Mutating a minibinder against a flavodoxin-like protein

The target is a flavodoxin-like domain-containing protein from Candidatus Gottesmanbacteria.

Target sequence: MNNMLQKNYLVVYYSHTGNTERIANLISKYLDCDIEKIEDMKKRSGPMGYVLAGRDGLLKKLTNIGNIKNDPSSYKTIIIGTPVWVSVTPAVRTYLSLYGNKIKNAAFFCTMEGSGGKKAFQDMEVVYGKKPISTLEIKLNEIDKDQFEEKIKEFIRRIKTLKNLYYSK

Starting binder sequence: SQEERYRRIARAQALEIAAEYSSEELNELAQVSLLFIEFSKHLEKQVAGEVFIKIFNKELVRRGLKPQ

Computed backbone of the complex, before any changes:
């Protein structure tokens, strides 16, 4: 009997303007794995949406997120993506707060204007309670110039290599 | 233009917030507006910051408080 239902990877992400979603979709494609968008139930439209999002990121706020569809405990590794809003977004912070104890291994990625990814990953690590097995920062200008695919392939290679070490026994 | 429409929406939103929010909340939003002006490379965030800092600081001063 084939036990092909044991799943290795899930990509979970929040995206506001589509940049993080684009990166998440590529990671999911290269890993051939499940993908889930975190729904932030708080509306964040227009110019005020940017400023309120920045405040919420700065103040380490949580938010109301939609029901998850994929139980993270059913996967060996969760790849979690966020745009940088001063730090990690409230949606991703909330996901990790609610479900981090069910995540065996995590890898983090972010989309950022020029900096802030390391702060976002530090805040994510604090909420998660463990170190991620790998991280990936992608700048918006790399997305605009379509110059990110090799960074994604390298990130995925590291995730697959480190996973093999952890589970080779 | 798209920028002019965006600025009009931003002004309307900022005025509504200035009328409704506490002074502490306005101070927090003014701080974020300055961060967008100083550090963001994203044009929409820069414009939102520029519009918002003027309106929020004007209201803080009207309340007898120090602007950001």
């Amino acid at each position: 009997m084939n036990n092909m239902l044991q799943k290795n990877y899930l990509v979970v992400y929040y995206s506001h303007t589509g940049n993080t979603e684009r990166i998440a979709n590529l990671i999911s494609k290269y890993l051939d794995c499940d993908i889930e968008k975190i729904e932030d139930m708080k509306k964040r439209s227009g110019p005020m949406g940017y400023v309120l999002a920045g405040r919420d990121g700065l103040l380490k706020k949580l938010t109301n997120i939609g029901n998850i569809k994929n139980d993270p405990s059913s996967y060996k590794t969760i790849i979690i993506g966020t745009p940088v809003w001063v730090s990690v977004t409230p949606a991703v912070r909330t996901y990790l707060s609610l479900y981090g104890n069910k995540i065996k291994n995590a890898a983090f990625f972010c989309t950022m204007e020029g900096s802030g990814g390391k702060k976002a990953f530090q805040d994510m690590e604090v909420v998660y309670g463990k170190k991620p097995i790998s991280t990936l920062e992608i700048k918006l200008n790399e997305i605009d110039k379509d110059q990110f695919e090799e960074k994604i392939k390298e990130f995925i290679r590291r995730i697959k290599t480190l996973k093999n070490l952890y589970y080779s026994k | 233009s798209q920028e002019e429409r965006y600025r009009r929406i931003a002004r309307a939103q900022a005025l509504e917030i200035a009328a409704e929010y506490s002074s502490e909340e306005l101070n927090e939003l003014a701080q974020v507006s300055l961060l967008f002006i100083e550090f963001s490379k994203h044009l929409e965030k820069q414009v939102a910051g520029e519009v918002f800092i003027k309106i929020f600081n004007k209201e803080l001063v009207r309340r007898g408080l120090k602007p950001q």

All structures and outcomes here come from computation, and none is measured by experiment.

Introducing Y6E/A48L/F52M into the starting binder decreases its predicted affinity for the target. All three original residues lie against target Pro47, and Phe52 also reaches target Met48 and Val51. A charged glutamate may suit this nonpolar patch poorly, but the variant cannot be placed reliably, so its contacts are unknown.

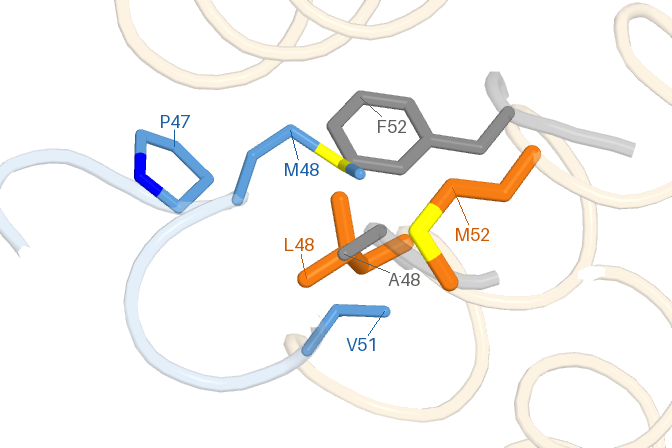
Binder mutations F52M and A48L beside target Pro47, Met48 and Val51, with old side chains in gray, new ones in orange and target residues in blue. In every panel, a dashed line is a polar contact in that particular model; the text goes by what most predictions agree on, which may be fewer bonds.

The predicted effect of Q13M/K45V/F52V on binding, judged against the working design, is a reduction. Binder Gln13 hydrogen-bonds to the backbone of target Met48, and binder Lys45 forms a salt bridge with target Glu113. Methionine and valine cannot supply these polar interactions, a possible cost, though no dependable pose emerges.

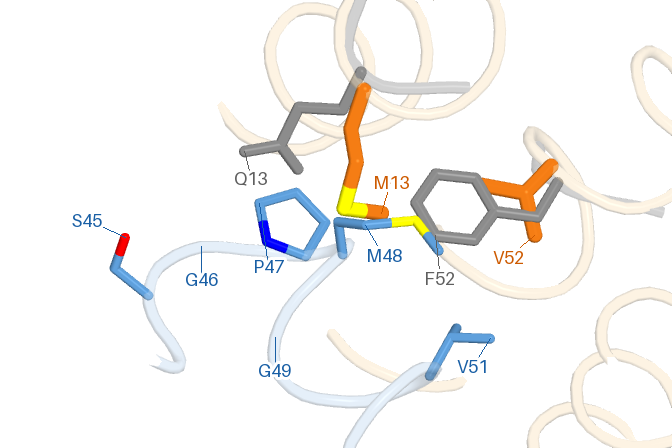
Q13M and F52V, laid onto the earlier pose, near target Gly46, Pro47, Met48 and Val51.

With V32A/K41R/F52W present, the binder's hold on the target is expected to loosen. Val32, on the binder's second helix, rests against target Val51, Gly54 and Arg55, and alanine offers less surface to cover them. Loop residue Lys41 bonds to target Glu113 through its backbone, which arginine could also do. The new contacts are unresolved.

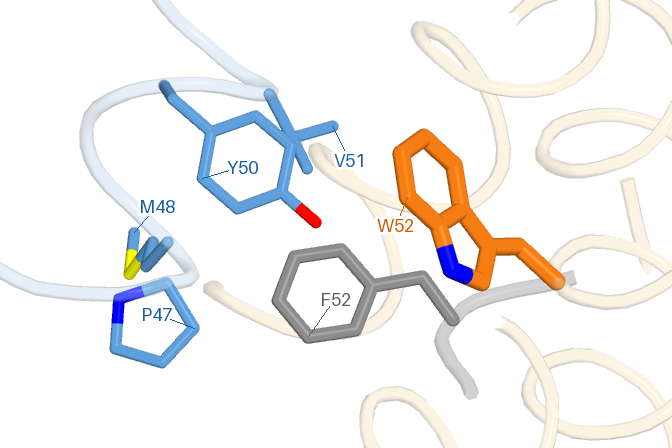
F52W beside target Pro47, Met48, Tyr50 and Val51.

The V32I variant is set against the working design, and its modelled binding is about the same. Isoleucine keeps valine's branched, nonpolar character and adds one carbon. Its placement is uncertain, and the mutation is not kept.

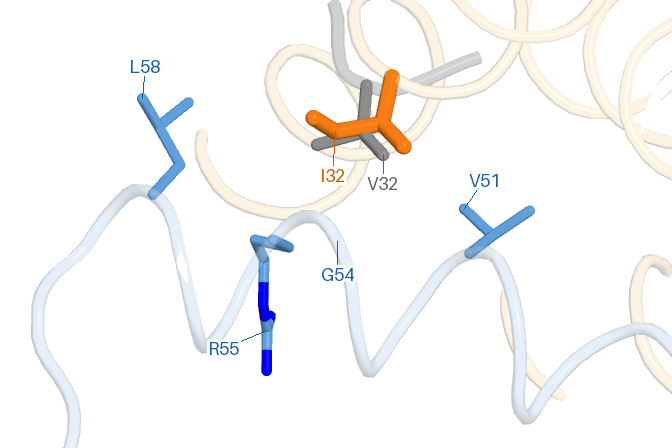
V32I beside target Val51, Gly54, Arg55 and Leu58.

For the binder carrying S33L/A48I/F52W, association is predicted to be disfavored relative to the working design. Binder Ser33 only grazes target Val51, while Ala48 and Phe52 meet target Pro47. All three replacements are larger, so crowding is plausible, but there is no trustworthy structure to confirm it.

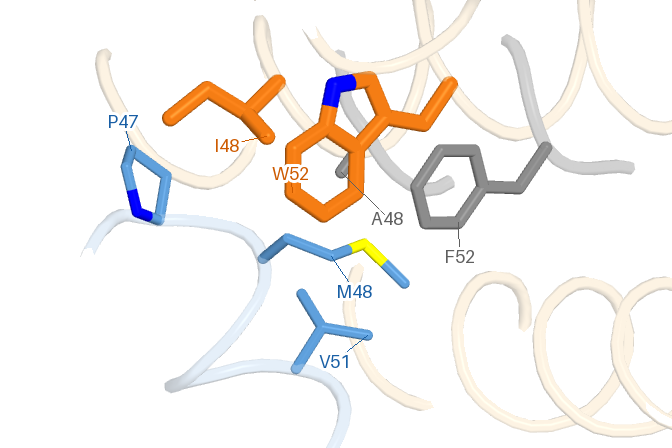
F52W and A48I beside target Pro47, Met48 and Val51.

I'd call Y6M/Q13I/L29E a predicted loser for binding the target. Binder Leu29 lies against target Val51 and Arg55. Glutamate might pair with the arginine but would bring charge beside the valine, and isoleucine at 13 cannot make glutamine's hydrogen bond. With the pose undetermined, both explanations are conjecture.

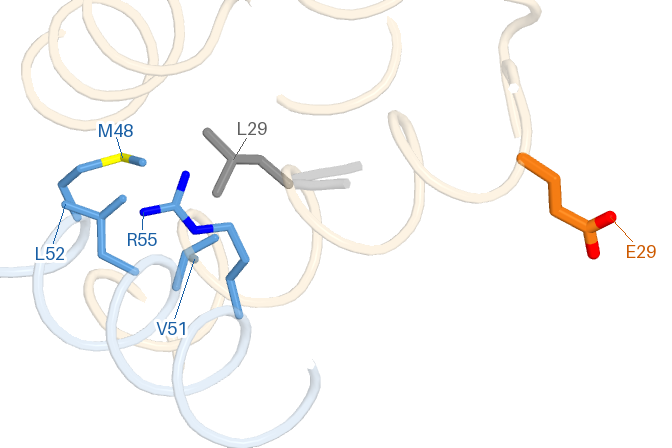
L29E, laid onto the earlier pose, near target Met48, Val51, Leu52 and Arg55.

Introducing S40D/E44R/A48L lowers the computed affinity. Binder Ser40 hydrogen-bonds to target Glu113, which an aspartate would tend to repel. Binder Glu44 hydrogen-bonds to target Tyr50, and arginine reverses its charge, while leucine adds bulk by target Pro47. The modelling does not settle where this variant sits.

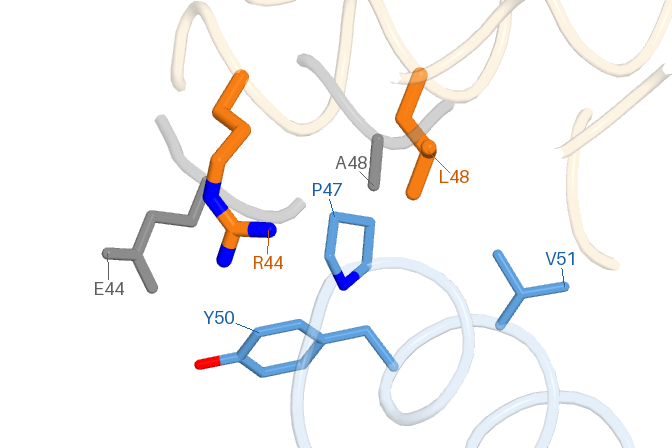
E44R and A48L beside target Pro47, Tyr50 and Val51.

The effect of Q13D/E28K/A48L on modelled binding is a reduction. Aspartate is shorter than binder Gln13 and lacks its hydrogen-bond donor. Binder Glu28 touches target Arg55 and Leu59, so lysine could bring like charges together. Again the pose is too doubtful to show which matters.

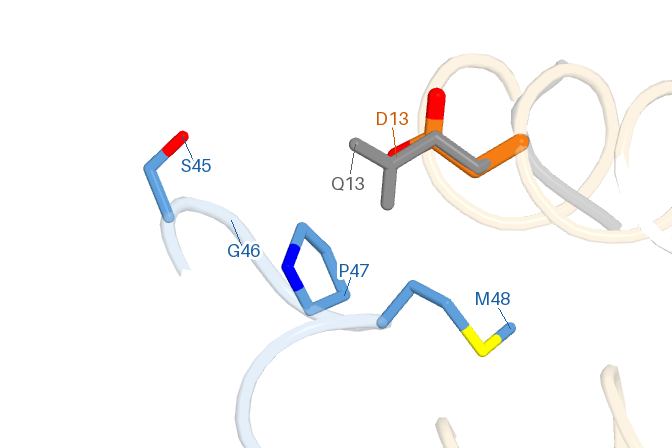
Q13D beside target Ser45, Gly46, Pro47 and Met48.

Provided Y6R/I9L/Q13A is present, the binder's grip is predicted to weaken. On its first helix, Tyr6 and Ile9 touch target Pro47, and Gln13 bonds to the neighboring backbone. Alanine cannot make that bond, but the new contacts are unknown. The starting binder remains the working design.

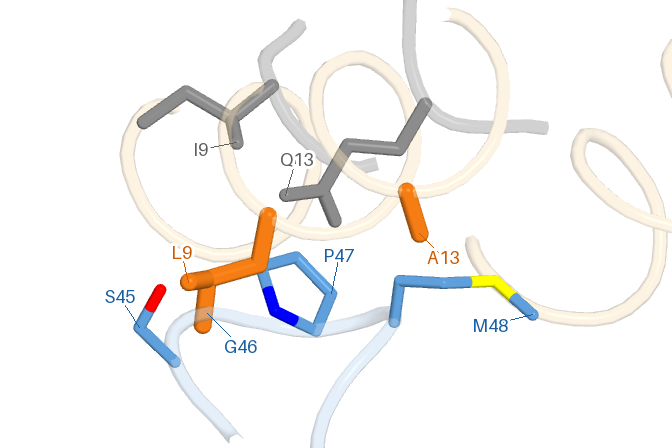
Q13A and I9L, laid onto the earlier pose, near target Ser45, Gly46, Pro47 and Met48.

Set against the working design, the Y6I/L35M/F52S variant is far superior in predicted binding. Binder Ile6 keeps the contact with target Pro47, and Met35 brushes target Val86, where leucine had no consistent partner. Ser52 retains only target Met48 from phenylalanine's contacts. Elsewhere, binder Gln13 gains a hydrogen bond to the backbone of target Ser45 and a contact with Gly46, and binder Ala14 meets target Met48, although the bond from binder Glu44 to target Tyr50 is lost. The first helix may be seating better, but no single mutation can be credited. This becomes the working design.

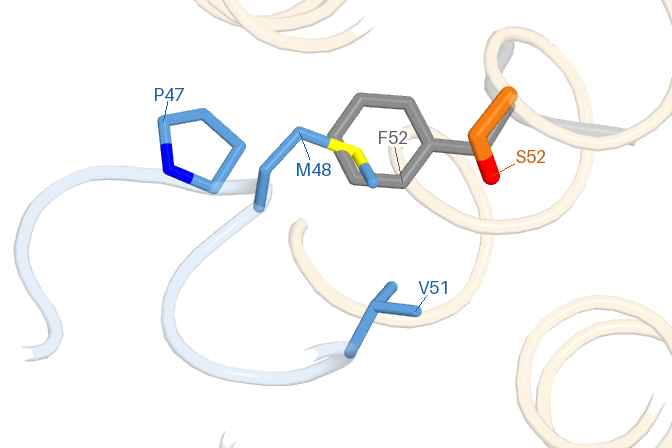
F52S beside target Pro47, Met48 and Val51.

For the binder carrying E25F/E28D/K45S, computed association is strongly disfavored. In the working design, binder Glu25 and Glu28 form salt bridges with target Arg55, and Lys45 forms one with target Glu113. Two of these charges are removed and the other moves onto a shorter side chain. Lost charge pairing is a reasonable inference, though no reliable pose supports it.

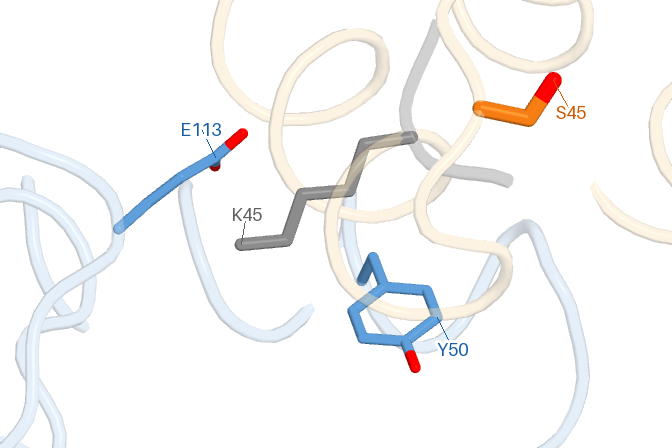
K45S, laid onto the earlier pose, near target Tyr50 and Glu113.

I'd call V32I/S52F/F56A a predicted winner for binding. Binder Ile32 keeps valine's contacts and extends to target Leu58. The restored Phe52 touches target Met48, as serine did, while Ala56 gives up its predecessor's contact with that methionine. Binder Glu25 also lies less closely against target Arg55. V32I alone was about neutral in the starting binder, so the gain may depend on the accompanying mutations or the changed background. All three are carried forward.

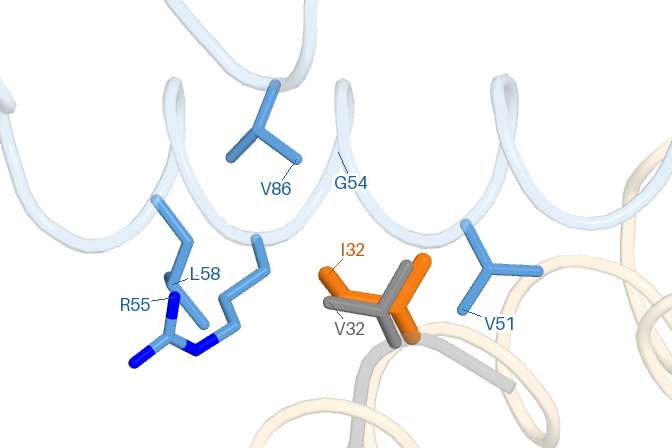
V32I beside target Val51, Gly54, Arg55, Leu58 and Val86.

Introducing A48L alone sharply decreases predicted affinity. Alanine, on the binder's third helix, touches only target Pro47, whereas leucine also reaches Met48 and Tyr50. However, binder Glu28 loses its salt bridge with target Arg55, and binder Met35 and His42 lose contact with target Val86 and Tyr50, respectively. The larger side chain probably props the surfaces apart, which fits the poorer outcome of every earlier design with leucine or isoleucine here.

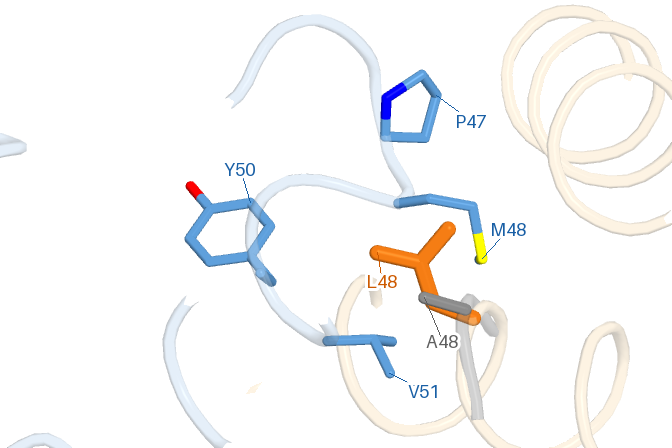
A48L beside target Pro47, Met48, Tyr50 and Val51.

The predicted effect of I32Y on binding is an improvement. Tyrosine stays on target Gly54 but trades Val51, Arg55 and Leu58 for Trp85 and Val86, and hydrogen-bonds to the backbone of Val84. Its long ring and terminal hydroxyl seem well suited to reaching this target loop. The binder shifts: its Tyr21 moves from target Leu52 to Arg55, its Glu28 leaves Arg55 and that salt bridge for Leu58, and its Leu29 gains target Gly54. I32Y joins the working design.

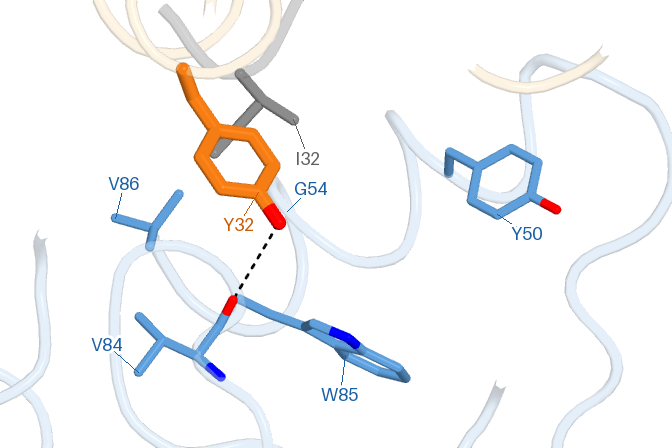
I32Y, with the old binder laid onto the new pose, near target Gly54, Val84, Trp85 and Val86.

With E25F/E44D/F52M present, the binder's hold is expected to loosen greatly. Binder Phe25 lies along target Arg55, Leu58 and Leu59 but cannot form glutamate's salt bridge. The shorter Asp44 only skims target Pro47 and Tyr50, while Met52 keeps phenylalanine's contacts with target Met48 and Val51. Binder Gln13 loses its bonds to the backbone of target Ser45 and Met48. New nonpolar contacts, including binder Ala10 with target Met48 and binder Tyr21 with target Leu59, apparently do not compensate.

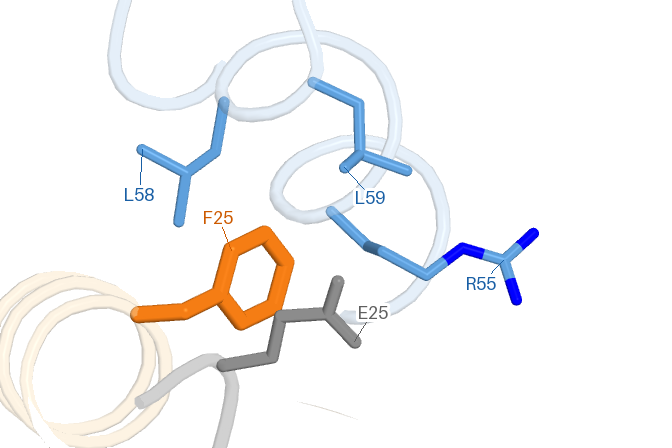
E25F beside target Arg55, Leu58 and Leu59.

Compared with the working design, the I6V/Y32A/F39K variant is far inferior in modelled binding. Binder Val6 meets target Pro47 more fully than isoleucine did, but Ala32 touches only target Gly54 and Arg55, losing the loop from Val84 to Val86. Lys39 gives up phenylalanine's contacts with target Glu113 and Gly114. The pose shifts, and binder Glu28 replaces Glu25 in the salt bridge with target Arg55. Losing both aromatic rings probably explains the drop, though their shares cannot be separated.

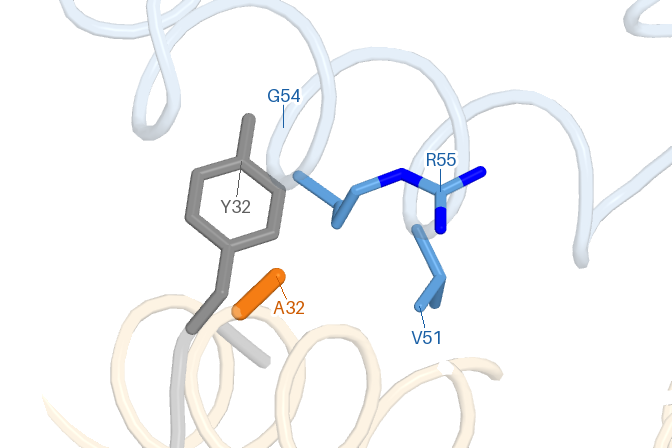
Y32A, with the old binder laid onto the new pose, near target Val51, Gly54 and Arg55.

The best design overall carries Y6I/V32Y/L35M/F56A relative to the start. It is predicted to bind far better, and its interface is modelled with confidence.

Final binder sequence: SQEERIRRIARAQALEIAAEYSSEELNELAQYSLMFIEFSKHLEKQVAGEVFIKIANKELVRRGLKPQ

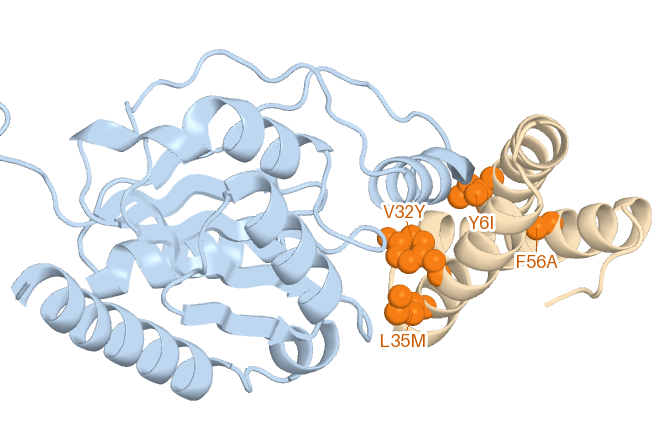
The final complex, with the target in pale blue, the binder in pale orange and side chains that differ from the start as orange spheres.

The predictions favor a binder that covers target Pro47, Met48, Tyr50 and Val51 with nonpolar side chains, here binder Ile9, Ala10, Ala14, Ile17, Leu29, Phe36 and Phe52, while keeping position 48 as small as alanine. Position 52 is less clear-cut, since both serine and phenylalanine appear in improved designs. Tyrosine is favored at binder position 32, where it reaches the target's Val84 to Val86 loop. Positions 32 and 48 have the firmest evidence, because single mutations isolate them.

Combined mutations more tentatively support keeping binder Gln13 for the backbone of target Ser45 and Met48, Glu25 for target Arg55, Lys45 for target Glu113, and Phe39 against target Glu113 and Gly114. In the final model, binder Met35 shares that last patch and binder Lys41 pairs with target Asp144. The predictions argue against bulk at position 48, alanine at 32, and trading the polar partners for additional nonpolar contact.